Q: The target is a helix-turn-helix domain-containing protein with this sequence: MRILLLGRMPSQKVSGLRGSLQAAADRLWTVEDVSAFLGVPVGTLYQWRHRRIGPPAAKVGRHLRYDPVAVRTWLTEQAA

The starting antibody Fv is: VH: EVQLVESGGGLVQPGGSLRLSCATSGFTFSGYAMSWVRQPPGKALEWLGFIYGNRKTVTTEYSASVKGRFSISRDNSQSILYLQMNTLRAEDSATYYCARVDIFYGRMDYWGQGTSVTVSS VL: DIVMTQSPSSLAVSAGEKVTMSCKSSQSLDDEEEKPYFLAWYQQKPGQSPKLLIYWASNRESGVPDRFTGSGSGTDFTLTINGVQAEDLAVYYCKQDYPPDTFGGGTKLELK

Predicted starting complex, target first:
Amino acid sequence: MRILLLGRMPSQKVSGLRGSLQAAADRLWTVEDVSAFLGVPVGTLYQWRHRRIGPPAAKVGRHLRYDPVAVRTWLTEQAA
Amino acid sequence: EVQLVESGGGLVQPGGSLRLSCATSGFTFSGYAMSWVRQPPGKALEWLGFIYGNRKTVTTEYSASVKGRFSISRDNSQSILYLQMNTLRAEDSATYYCARVDIFYGRMDYWGQGTSVTVSS
Amino acid sequence: DIVMTQSPSSLAVSAGEKVTMSCKSSQSLDDEEEKPYFLAWYQQKPGQSPKLLIYWASNRESGVPDRFTGSGSGTDFTLTINGVQAEDLAVYYCKQDYPPDTFGGGTKLELK
């Protein structure tokens, strides 16, 4: 978890707000990105979505997209 | 070795209630989803429902045939799965199986031996 | 609910023969790019509880002999047993995993 605490959000400089707690998402993650990040097969992510478990995702056309902040928040809740 | 053992089956009158238990051992129960499946004598398997619960949330799903009458619950501290059956009907007579579900692949990879329920007046 | 239709309902073959059985879904199981088909096959021997053979249409569960092969796509799926053995006497069920889950009606395999 040290990586999460060390990073500045380099792409989102909207306000220099103390709202730095709101992650500035540069791009949404694909199933491949989330699969690599969590260490699970892509098929597992689809299985989880059909069961309404796993990290939150949105369907954009025929593709799943994930907010990296939401994925990390979800992961923290599993570890607790 | 993974073991699942159902109990609580028996003879019950129509309109009655019954609670089945599935005692589990040999795996970290809280990390797995669980399912109930029934089979009337000489007939096909019928999926009844699914339960998954981690530390934060519990997700349940039910077949249309039992939704509103049956309830799946679990006690993670005792590693026991439950099926509460209310408003029983003759067509609920079956062997009831519990099964462990690997949520990564959706596999029902271990099944109990079943417990028999007979609904008869 | 997705209806799973299996055929034939029963068949009898000699040991060593190749057997193919069909499982057809009432709607396509292919709705997203790169998603596996969530279709499984189970074996139930007489007097026993079911046992998983195949998951995601074509992936063999650990310990399942390679004479068992799952295939298919869309609405049409098959289980093939290449060189049937005496211990394969069972009823075979397909199951789709798009909630609510549904089983097919089963195919009973008998040996002559």
């Amino acid at each position: 978890m040290r990586i999460l605490l060390l990073g500045r959000m380099p792409s989102q400089k909207v306000s220099g707000l103390r709202g730095s707690l709101q992650a500035a998402a540069d791009r949404l993650w694909t199933v491949e990105d989330v699969s690599a990040f969590l260490g699970v097969p892509v098929g597992t992510l689809y299985q989880w979505r059909h069961r309404r478990i796993g990290p939150p995702a949105a369907k954009v056309g025929r593709h799943l997209r994930y907010d990296p902040v939401a994925v990390r928040t979800w992961l923290t809740e599993q570890a607790a | 070795e993974v073991q699942l053992v159902e109990s609580g089956g028996g003879l019950v009158q129509p309109g009655g209630s019954l609670r089945l238990s599935c005692a589990t051992s040999g795996f970290t129960f809280s990390g797995y989803a669980m399912s109930w499946v029934r089979q009337p004598p000489g007939k096909a398997l019928e999926w009844l429902g699914f339960i998954y619960g981690n530390r934060k949330t519990v997700t349940t799903e039910y077949s249309a045939s039992v939704k509103g009458r049956f309830s799946i619950s679990r006690d993670n501290s005792q590693s026991i799965l439950y099926l509460q059956m209310n408003t029983l009907r003759a067509e609920d007579s079956a062997t009831y199986y519990c099964a462990r579900v690997d949520i990564f692949y959706g596999r029902m990879d271990y099944w109990g031996q079943g417990t028999s329920v007979t609904v008869s007046s | 609910d997705i209806v799973m239709t299996q055929s034939p309902s029963s068949l009898a073959v000699s040991a060593g023969e190749k057997v193919t059985m069909s499982c057809k879904s009432s709607q396509s199981l292919d709705d997203e790019e790169e998603k596996p088909y969530f279709l499984a096959w189970y074996q139930q021997k007489p007097g026993q509880s079911p046992k998983l053979l195949i998951y995601w249409a074509s992936n063999r569960e650990s310990g399942v002999p390679d004479r068992f092969t799952g295939s298919g796509s869309g609405t049409d799926f098959t289980l093939t047993i290449n060189g049937v053995q005496a211990e394969d006497l069972a009823v075979y069920y397909c199951k789709q995993d798009y909630p609510p889950d549904t089983f097919g009606g089963g195919t009973k395999l008998e040996l002559k």

A: All structures and changes in binding here are computed predictions, not measurements.

Q: With each chain numbered sequentially, what do heavy Y52T and F104R do?

A: They are predicted to boost binding greatly, and this mutant becomes the parent. In CDR-H2, Thr52 only grazes target Ile53, where tyrosine packs. In CDR-H3, Arg104 keeps the phenylalanine's contacts with target Val40 and Thr44 but loses Trp48. Elsewhere, the heavy Gly106 backbone gains a hydrogen bond to target Gln47, and light Trp56 reaches target Pro41. Better seating of these loops may explain the gain, but neither replacement can be credited alone.

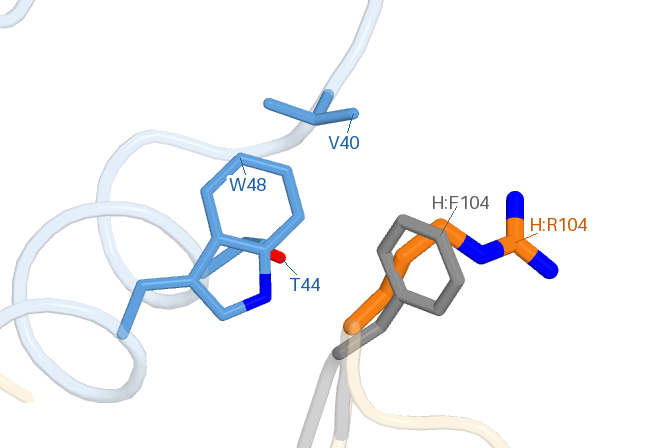
Heavy F104R, with the old side chain gray, the new one orange, and target Val40, Thr44 and Trp48 blue. In every panel, a dashed line is a polar contact in that particular model; only those that persist from model to model count as bonds in the text.

Q: What about heavy R55K with light D101F?

A: This pair is predicted to diminish binding sharply. In the parent, heavy Arg55 rests against target Gln78, and light Asp101 in CDR-L3 forms a salt bridge with target Arg51. The mutant cannot be placed reliably, so its contacts are unknown. Taking a negative partner away from that target arginine is a plausible cause, though the heavy replacement may contribute.

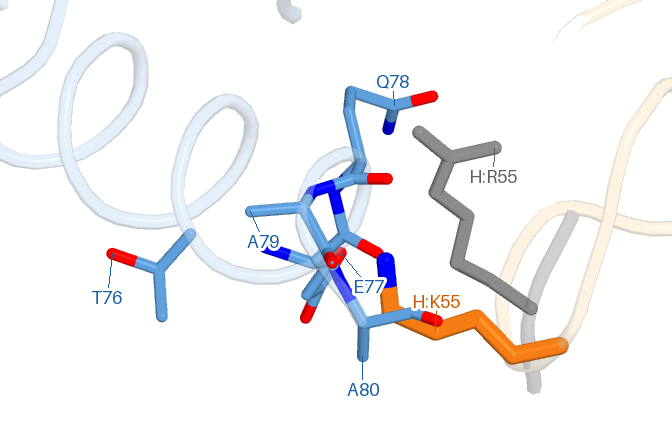
Heavy R55K laid onto the parent's pose, beside target Thr76 through Ala80.

Q: How does heavy T52F fare?

A: It is predicted to boost binding and is carried forward. Phe52 packs against target Ile53, which threonine hardly reaches, and heavy Ile103 regains a contact with target Trp48 that the first mutant lacks. A broad nonpolar ring probably covers this hydrophobic patch better than a short polar side chain.

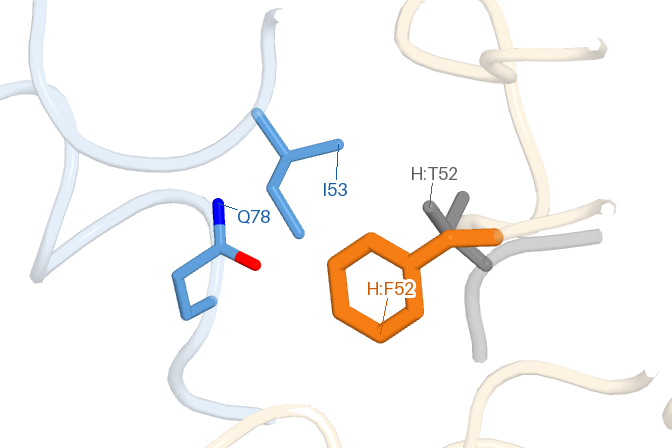
Heavy T52F with target Ile53 and Gln78.

Q: And heavy R104L together with light F38Y?

A: The mutant is predicted to diminish binding, so the parent stays. Heavy Leu104 lies against target Val40 but gives up arginine's hydrogen bond to the target Gly39 backbone and its packing on Pro41. In CDR-L1, Tyr38 adds a hydrogen bond to the target Gly43 backbone while losing phenylalanine's contacts with target Tyr46 and His50. Either the missing donor or the reduced ring contact could be responsible.

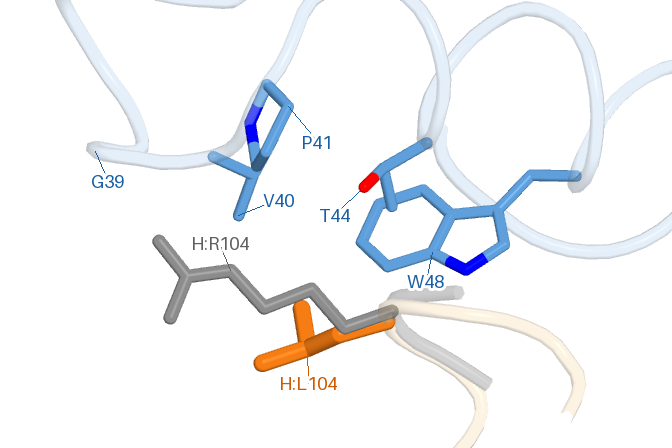
Heavy R104L with target Gly39, Val40, Pro41, Thr44 and Trp48.

Q: What happens with heavy F52I and light F38S?

A: Predicted binding is greatly diminished, and no dependable arrangement of the complex emerges. The parent's heavy Phe52 covers target Ile53, while light Phe38 spans Gly43, Tyr46, Gln47 and His50 along one face of a target helix. Serine seems too small to cover that face, but both rings go at once, so their effects cannot be separated.

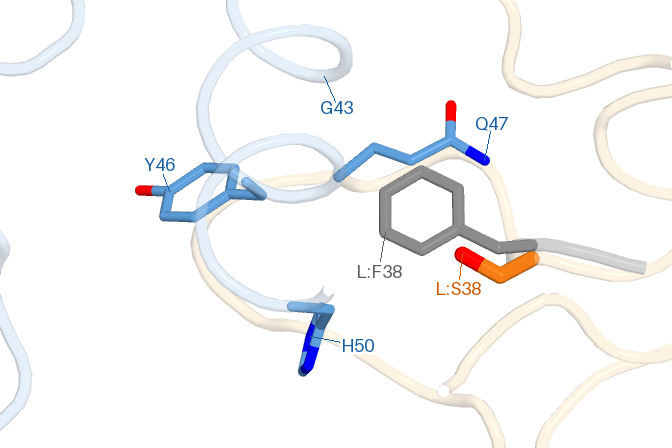
Light F38S superimposed on the parent's pose, with target Gly43, Tyr46, Gln47 and His50.

Q: What does light P36V do?

A: It is predicted to diminish binding. Pro36 in CDR-L1 sits against target Gly43, whereas valine only brushes it. Around target Tyr46, light Lys35 loses contact and light Asp31 and Glu33 move in. Proline restricts the backbone, so removing it may let the loop settle less favorably.

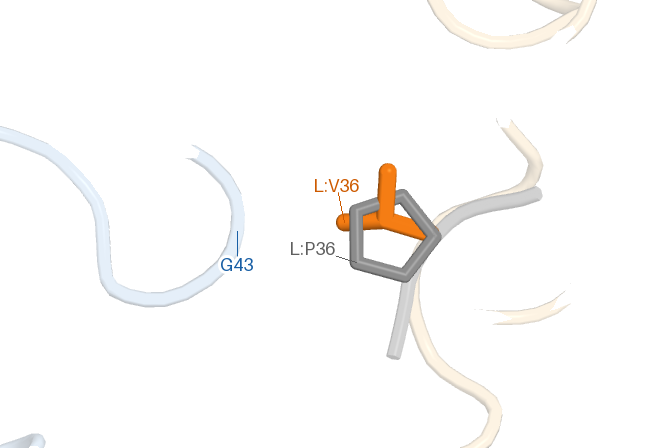
Light P36V beside target Gly43.

Q: How about heavy F50Y?

A: The added hydroxyl is predicted to diminish binding strongly. Tyr50 in CDR-H2 packs against target Arg51 as phenylalanine does and adds a hydrogen bond to its backbone, while heavy Glu61 gains a salt bridge with target Arg52. Heavy Arg104 trades packing on target Pro41 for Thr44. These contacts do not explain so large a loss, though stripping water from the hydroxyl may cost more than its bond returns.

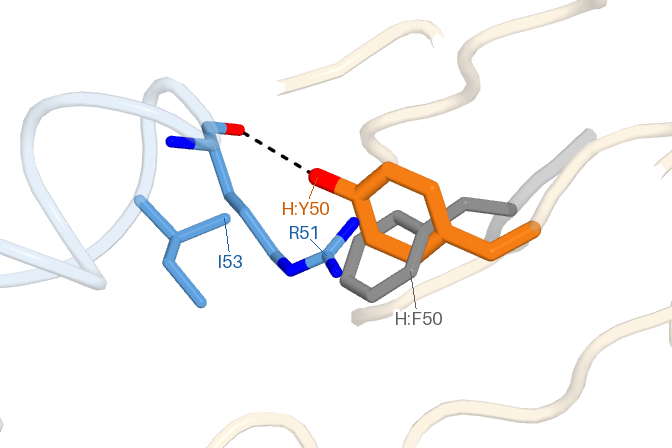
Heavy F50Y with target Arg51 and Ile53.

Q: What comes of heavy F52R?

A: Binding is predicted to diminish steeply. Arg52 makes a hydrogen bond to target Gln78 but abandons the ring's packing on target Ile53. Together with the gain from T52F, this suggests that covering the isoleucine is worth more than a polar contact nearby.

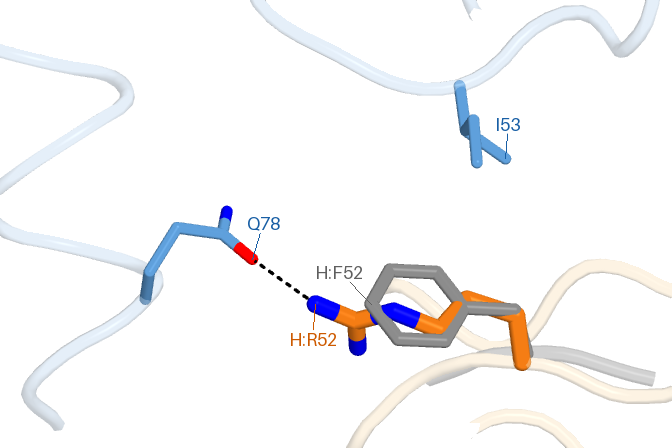
Heavy F52R with target Ile53 and Gln78.

Q: And heavy I103F?

A: It is predicted to diminish binding by a wide margin. Like isoleucine, Phe103 in CDR-H3 packs against target Trp48 and Ile53 and hydrogen-bonds to that tryptophan through its backbone. Only the contact between heavy Arg104 and target Pro41 disappears, which leaves the result largely unexplained. A rigid ring may fit this space less well than a smaller, branched side chain.

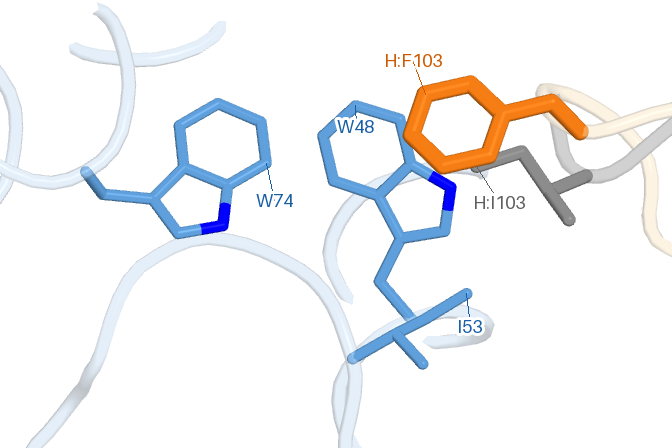
Heavy I103F with target Trp48, Ile53 and Trp74.

Q: What is the effect of light D97W?

A: This replacement greatly diminishes predicted binding. Asp97 in CDR-L3 only skims target Gln47 and Arg51, while Trp97 packs against that arginine and bonds to it through its own backbone. However, heavy Arg104 and Tyr105 both leave target Pro41. The added bulk may disturb the wider fit, and losing a negative charge near the target arginine may also hurt.

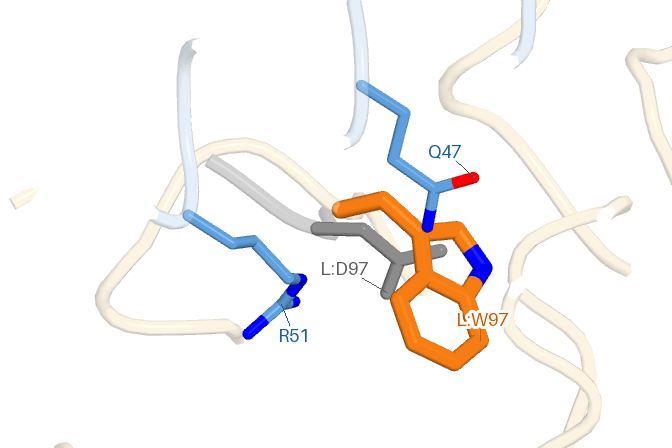
Light D97W with target Gln47 and Arg51.

Q: How does light W56K compare with the parent?

A: It is predicted to diminish binding severely. Trp56 in CDR-L2 covers target Pro41, Gly43 and Thr44 and hydrogen-bonds to Gln47, whereas lysine makes only glancing contact with the proline. The antibody shifts, separating heavy Gly106 from target Gln47 and light Phe38 from target Tyr46. A flexible, charged chain apparently cannot stand in for the flat indole at the start of this helix.

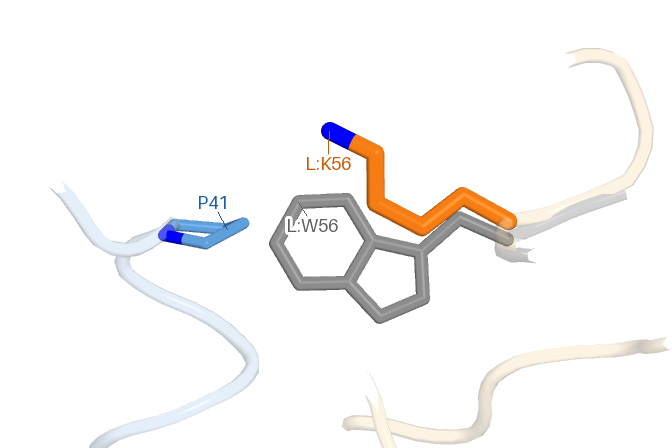
Light W56K near target Pro41, with the parent laid onto the mutant's pose.

Q: What about heavy F50M with light P36W?

A: Together they are predicted to diminish binding. Heavy Met50 keeps phenylalanine's contact with target Arg51, and light Trp36 extends beyond proline's contact with target Gly43 to Val42 and Tyr46. Light Lys35 loses that tyrosine, and heavy Arg104 moves from target Pro41 to Thr44. The contacts do not show which replacement carries the cost.

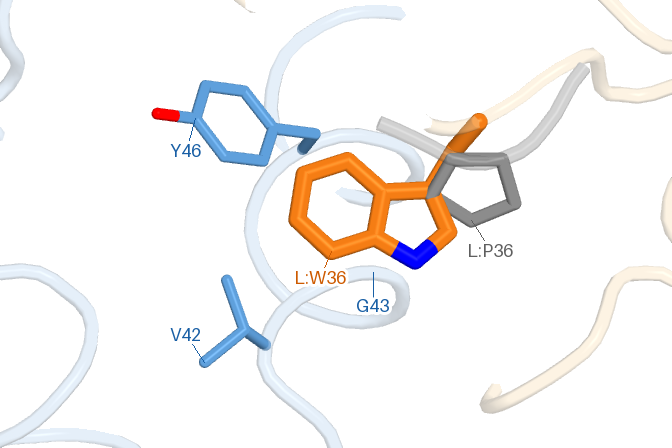
Light P36W with target Val42, Gly43 and Tyr46.

Q: And heavy G53N with light P36V?

A: This mutant is predicted to boost binding, and both replacements enter the parent. Neither glycine nor asparagine at heavy position 53 contacts the target consistently, but the CDR-H2 neighbors now engage it: Asn54 packs against target Glu77 and Gln78, and heavy Arg55 pairs its backbone with that of target Glu77. Light Val36 again only grazes target Gly43. Since P36V alone is unfavorable, the gain points to G53N, perhaps through a change in loop shape.

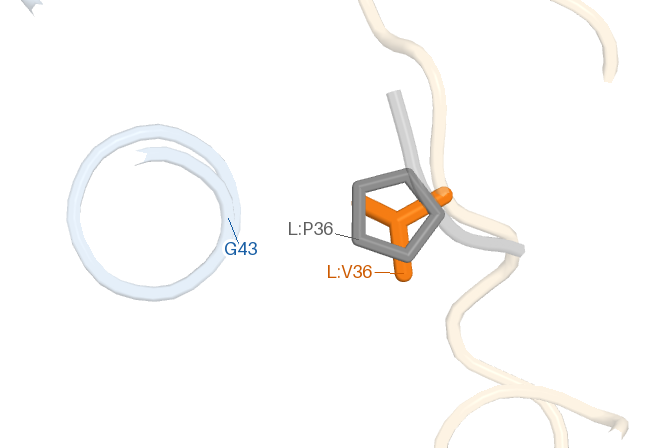
Light P36V next to target Gly43.

Q: What do light P99Y and D101T do?

A: They are predicted to diminish binding heavily, leaving no trustworthy model of the complex. In the parent's CDR-L3, Pro99 lies against target His50 and Arg51, and light Asp101 pairs with that arginine's charge. Both mutants that remove this aspartate fare badly, which suggests the salt bridge matters, although each also carries another replacement.

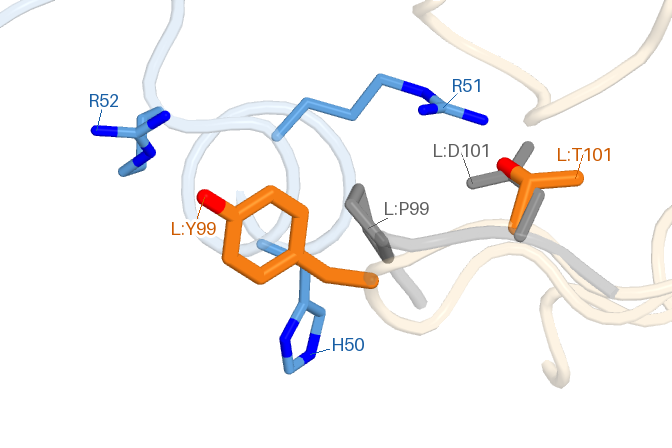
Light P99Y and D101T overlaid on the parent's pose, with target His50, Arg51 and Arg52.

Q: How do heavy N54S and K56P fare?

A: The pair is predicted to diminish binding. Ser54 loses asparagine's packing on target Glu77 and Gln78 and merely brushes Ile53, while heavy Pro56 lacks lysine's contact with the glutamate. The backbone bond between heavy Arg55 and target Glu77 also goes. The shorter side chain, proline's backbone constraint, or both may undo the fit of CDR-H2.

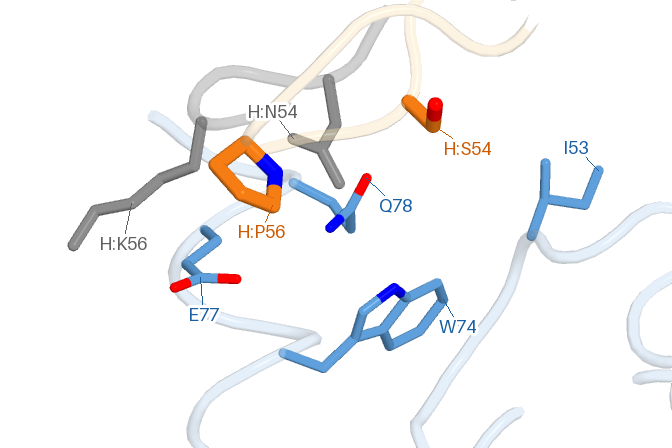
Heavy N54S and K56P with target Ile53, Trp74, Glu77 and Gln78.

Q: What happens with heavy T59H and light D31G?

A: Predicted binding is essentially unchanged, and the parent is kept. His59 in CDR-H2 retains threonine's contact with target Ile53, adds packing on target Arg52 and hydrogen-bonds to the target Arg51 backbone. Light position 31 has no lasting contact either way, yet light Glu32 loses its salt bridge with target Arg62, and light Glu33 lets go of target Tyr46. Gains in one loop may offset losses in the other.

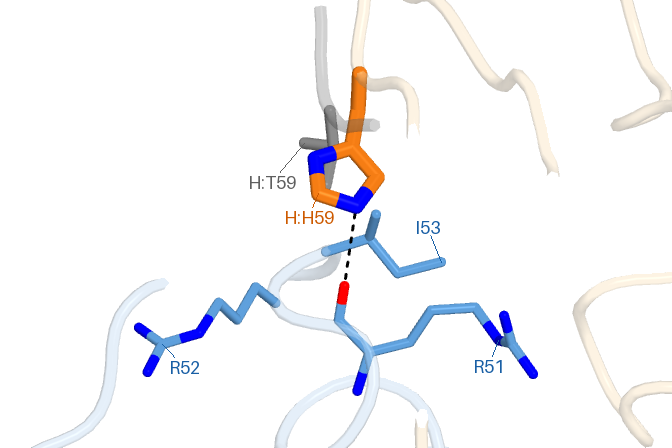
Heavy T59H with target Arg51, Arg52 and Ile53.

Q: And heavy G31D with light F38W?

A: These are predicted to diminish binding greatly. Light Trp38 packs and hydrogen-bonds with target His50 but loses phenylalanine's reach across target Gly43, Tyr46 and Gln47. In CDR-H1, Asp31 lacks even glycine's faint contact with target Ala79. The antibody shifts, and heavy Asn54 and Arg55 leave target Glu77. The larger ring may be displacing it, though that replacement is not tested alone.

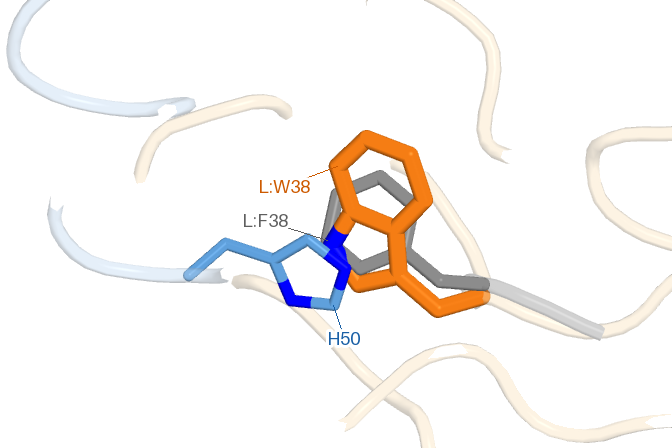
Light F38W near target His50, with the parent superimposed on the mutant's pose.

Q: Which design is best overall?

A: It carries heavy Y52F, G53N and F104R with light P36V. This combination is predicted to boost binding greatly over the start, and its interface is modelled with confidence. Its sequence is: VH: EVQLVESGGGLVQPGGSLRLSCATSGFTFSGYAMSWVRQPPGKALEWLGFIFNNRKTVTTEYSASVKGRFSISRDNSQSILYLQMNTLRAEDSATYYCARVDIRYGRMDYWGQGTSVTVSS VL: DIVMTQSPSSLAVSAGEKVTMSCKSSQSLDDEEEKVYFLAWYQQKPGQSPKLLIYWASNRESGVPDRFTGSGSGTDFTLTINGVQAEDLAVYYCKQDYPPDTFGGGTKLELK

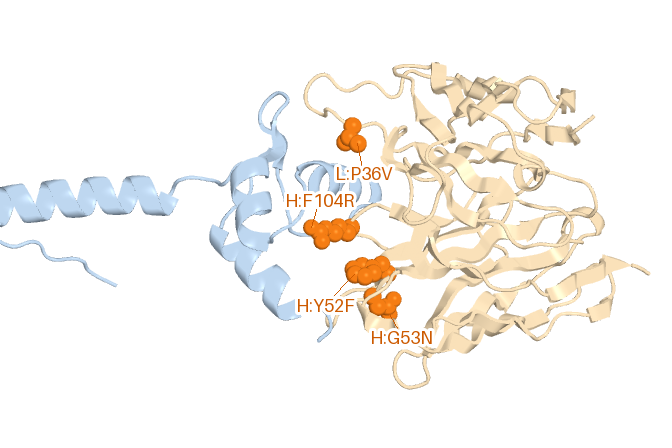
The whole final complex, with the target pale blue, the binder pale orange and the side chains that differ from the start as orange spheres.

Q: What does this target want from a binder?

A: The predictions favor closely fitted nonpolar side chains along the target stretch from Pro41 to Ile53. Light Trp56 covers the start of the helix and light Phe38 its face, heavy Phe50 lies against target Arg51, and heavy Phe52 and Ile103 share target Ile53.

Around that core, they favor specific polar partners, although the evidence comes from paired replacements. These include an acid at light position 101 for target Arg51, arginine at heavy position 104 for the target Gly39 backbone, and a CDR-H2 with Asn53 and Asn54 that brings the loop against target Glu77 and Gln78.

They disfavor trading the rings at heavy 52 or light 56 for positive side chains, adding a hydroxyl at heavy 50, and putting bulky aromatics at heavy 103 or light 97. Every mutant that alters light Phe38 also falls behind. An extra hydrogen bond or a larger contact surface is not enough in these predictions, which tend to reward additions that leave the central packing in place.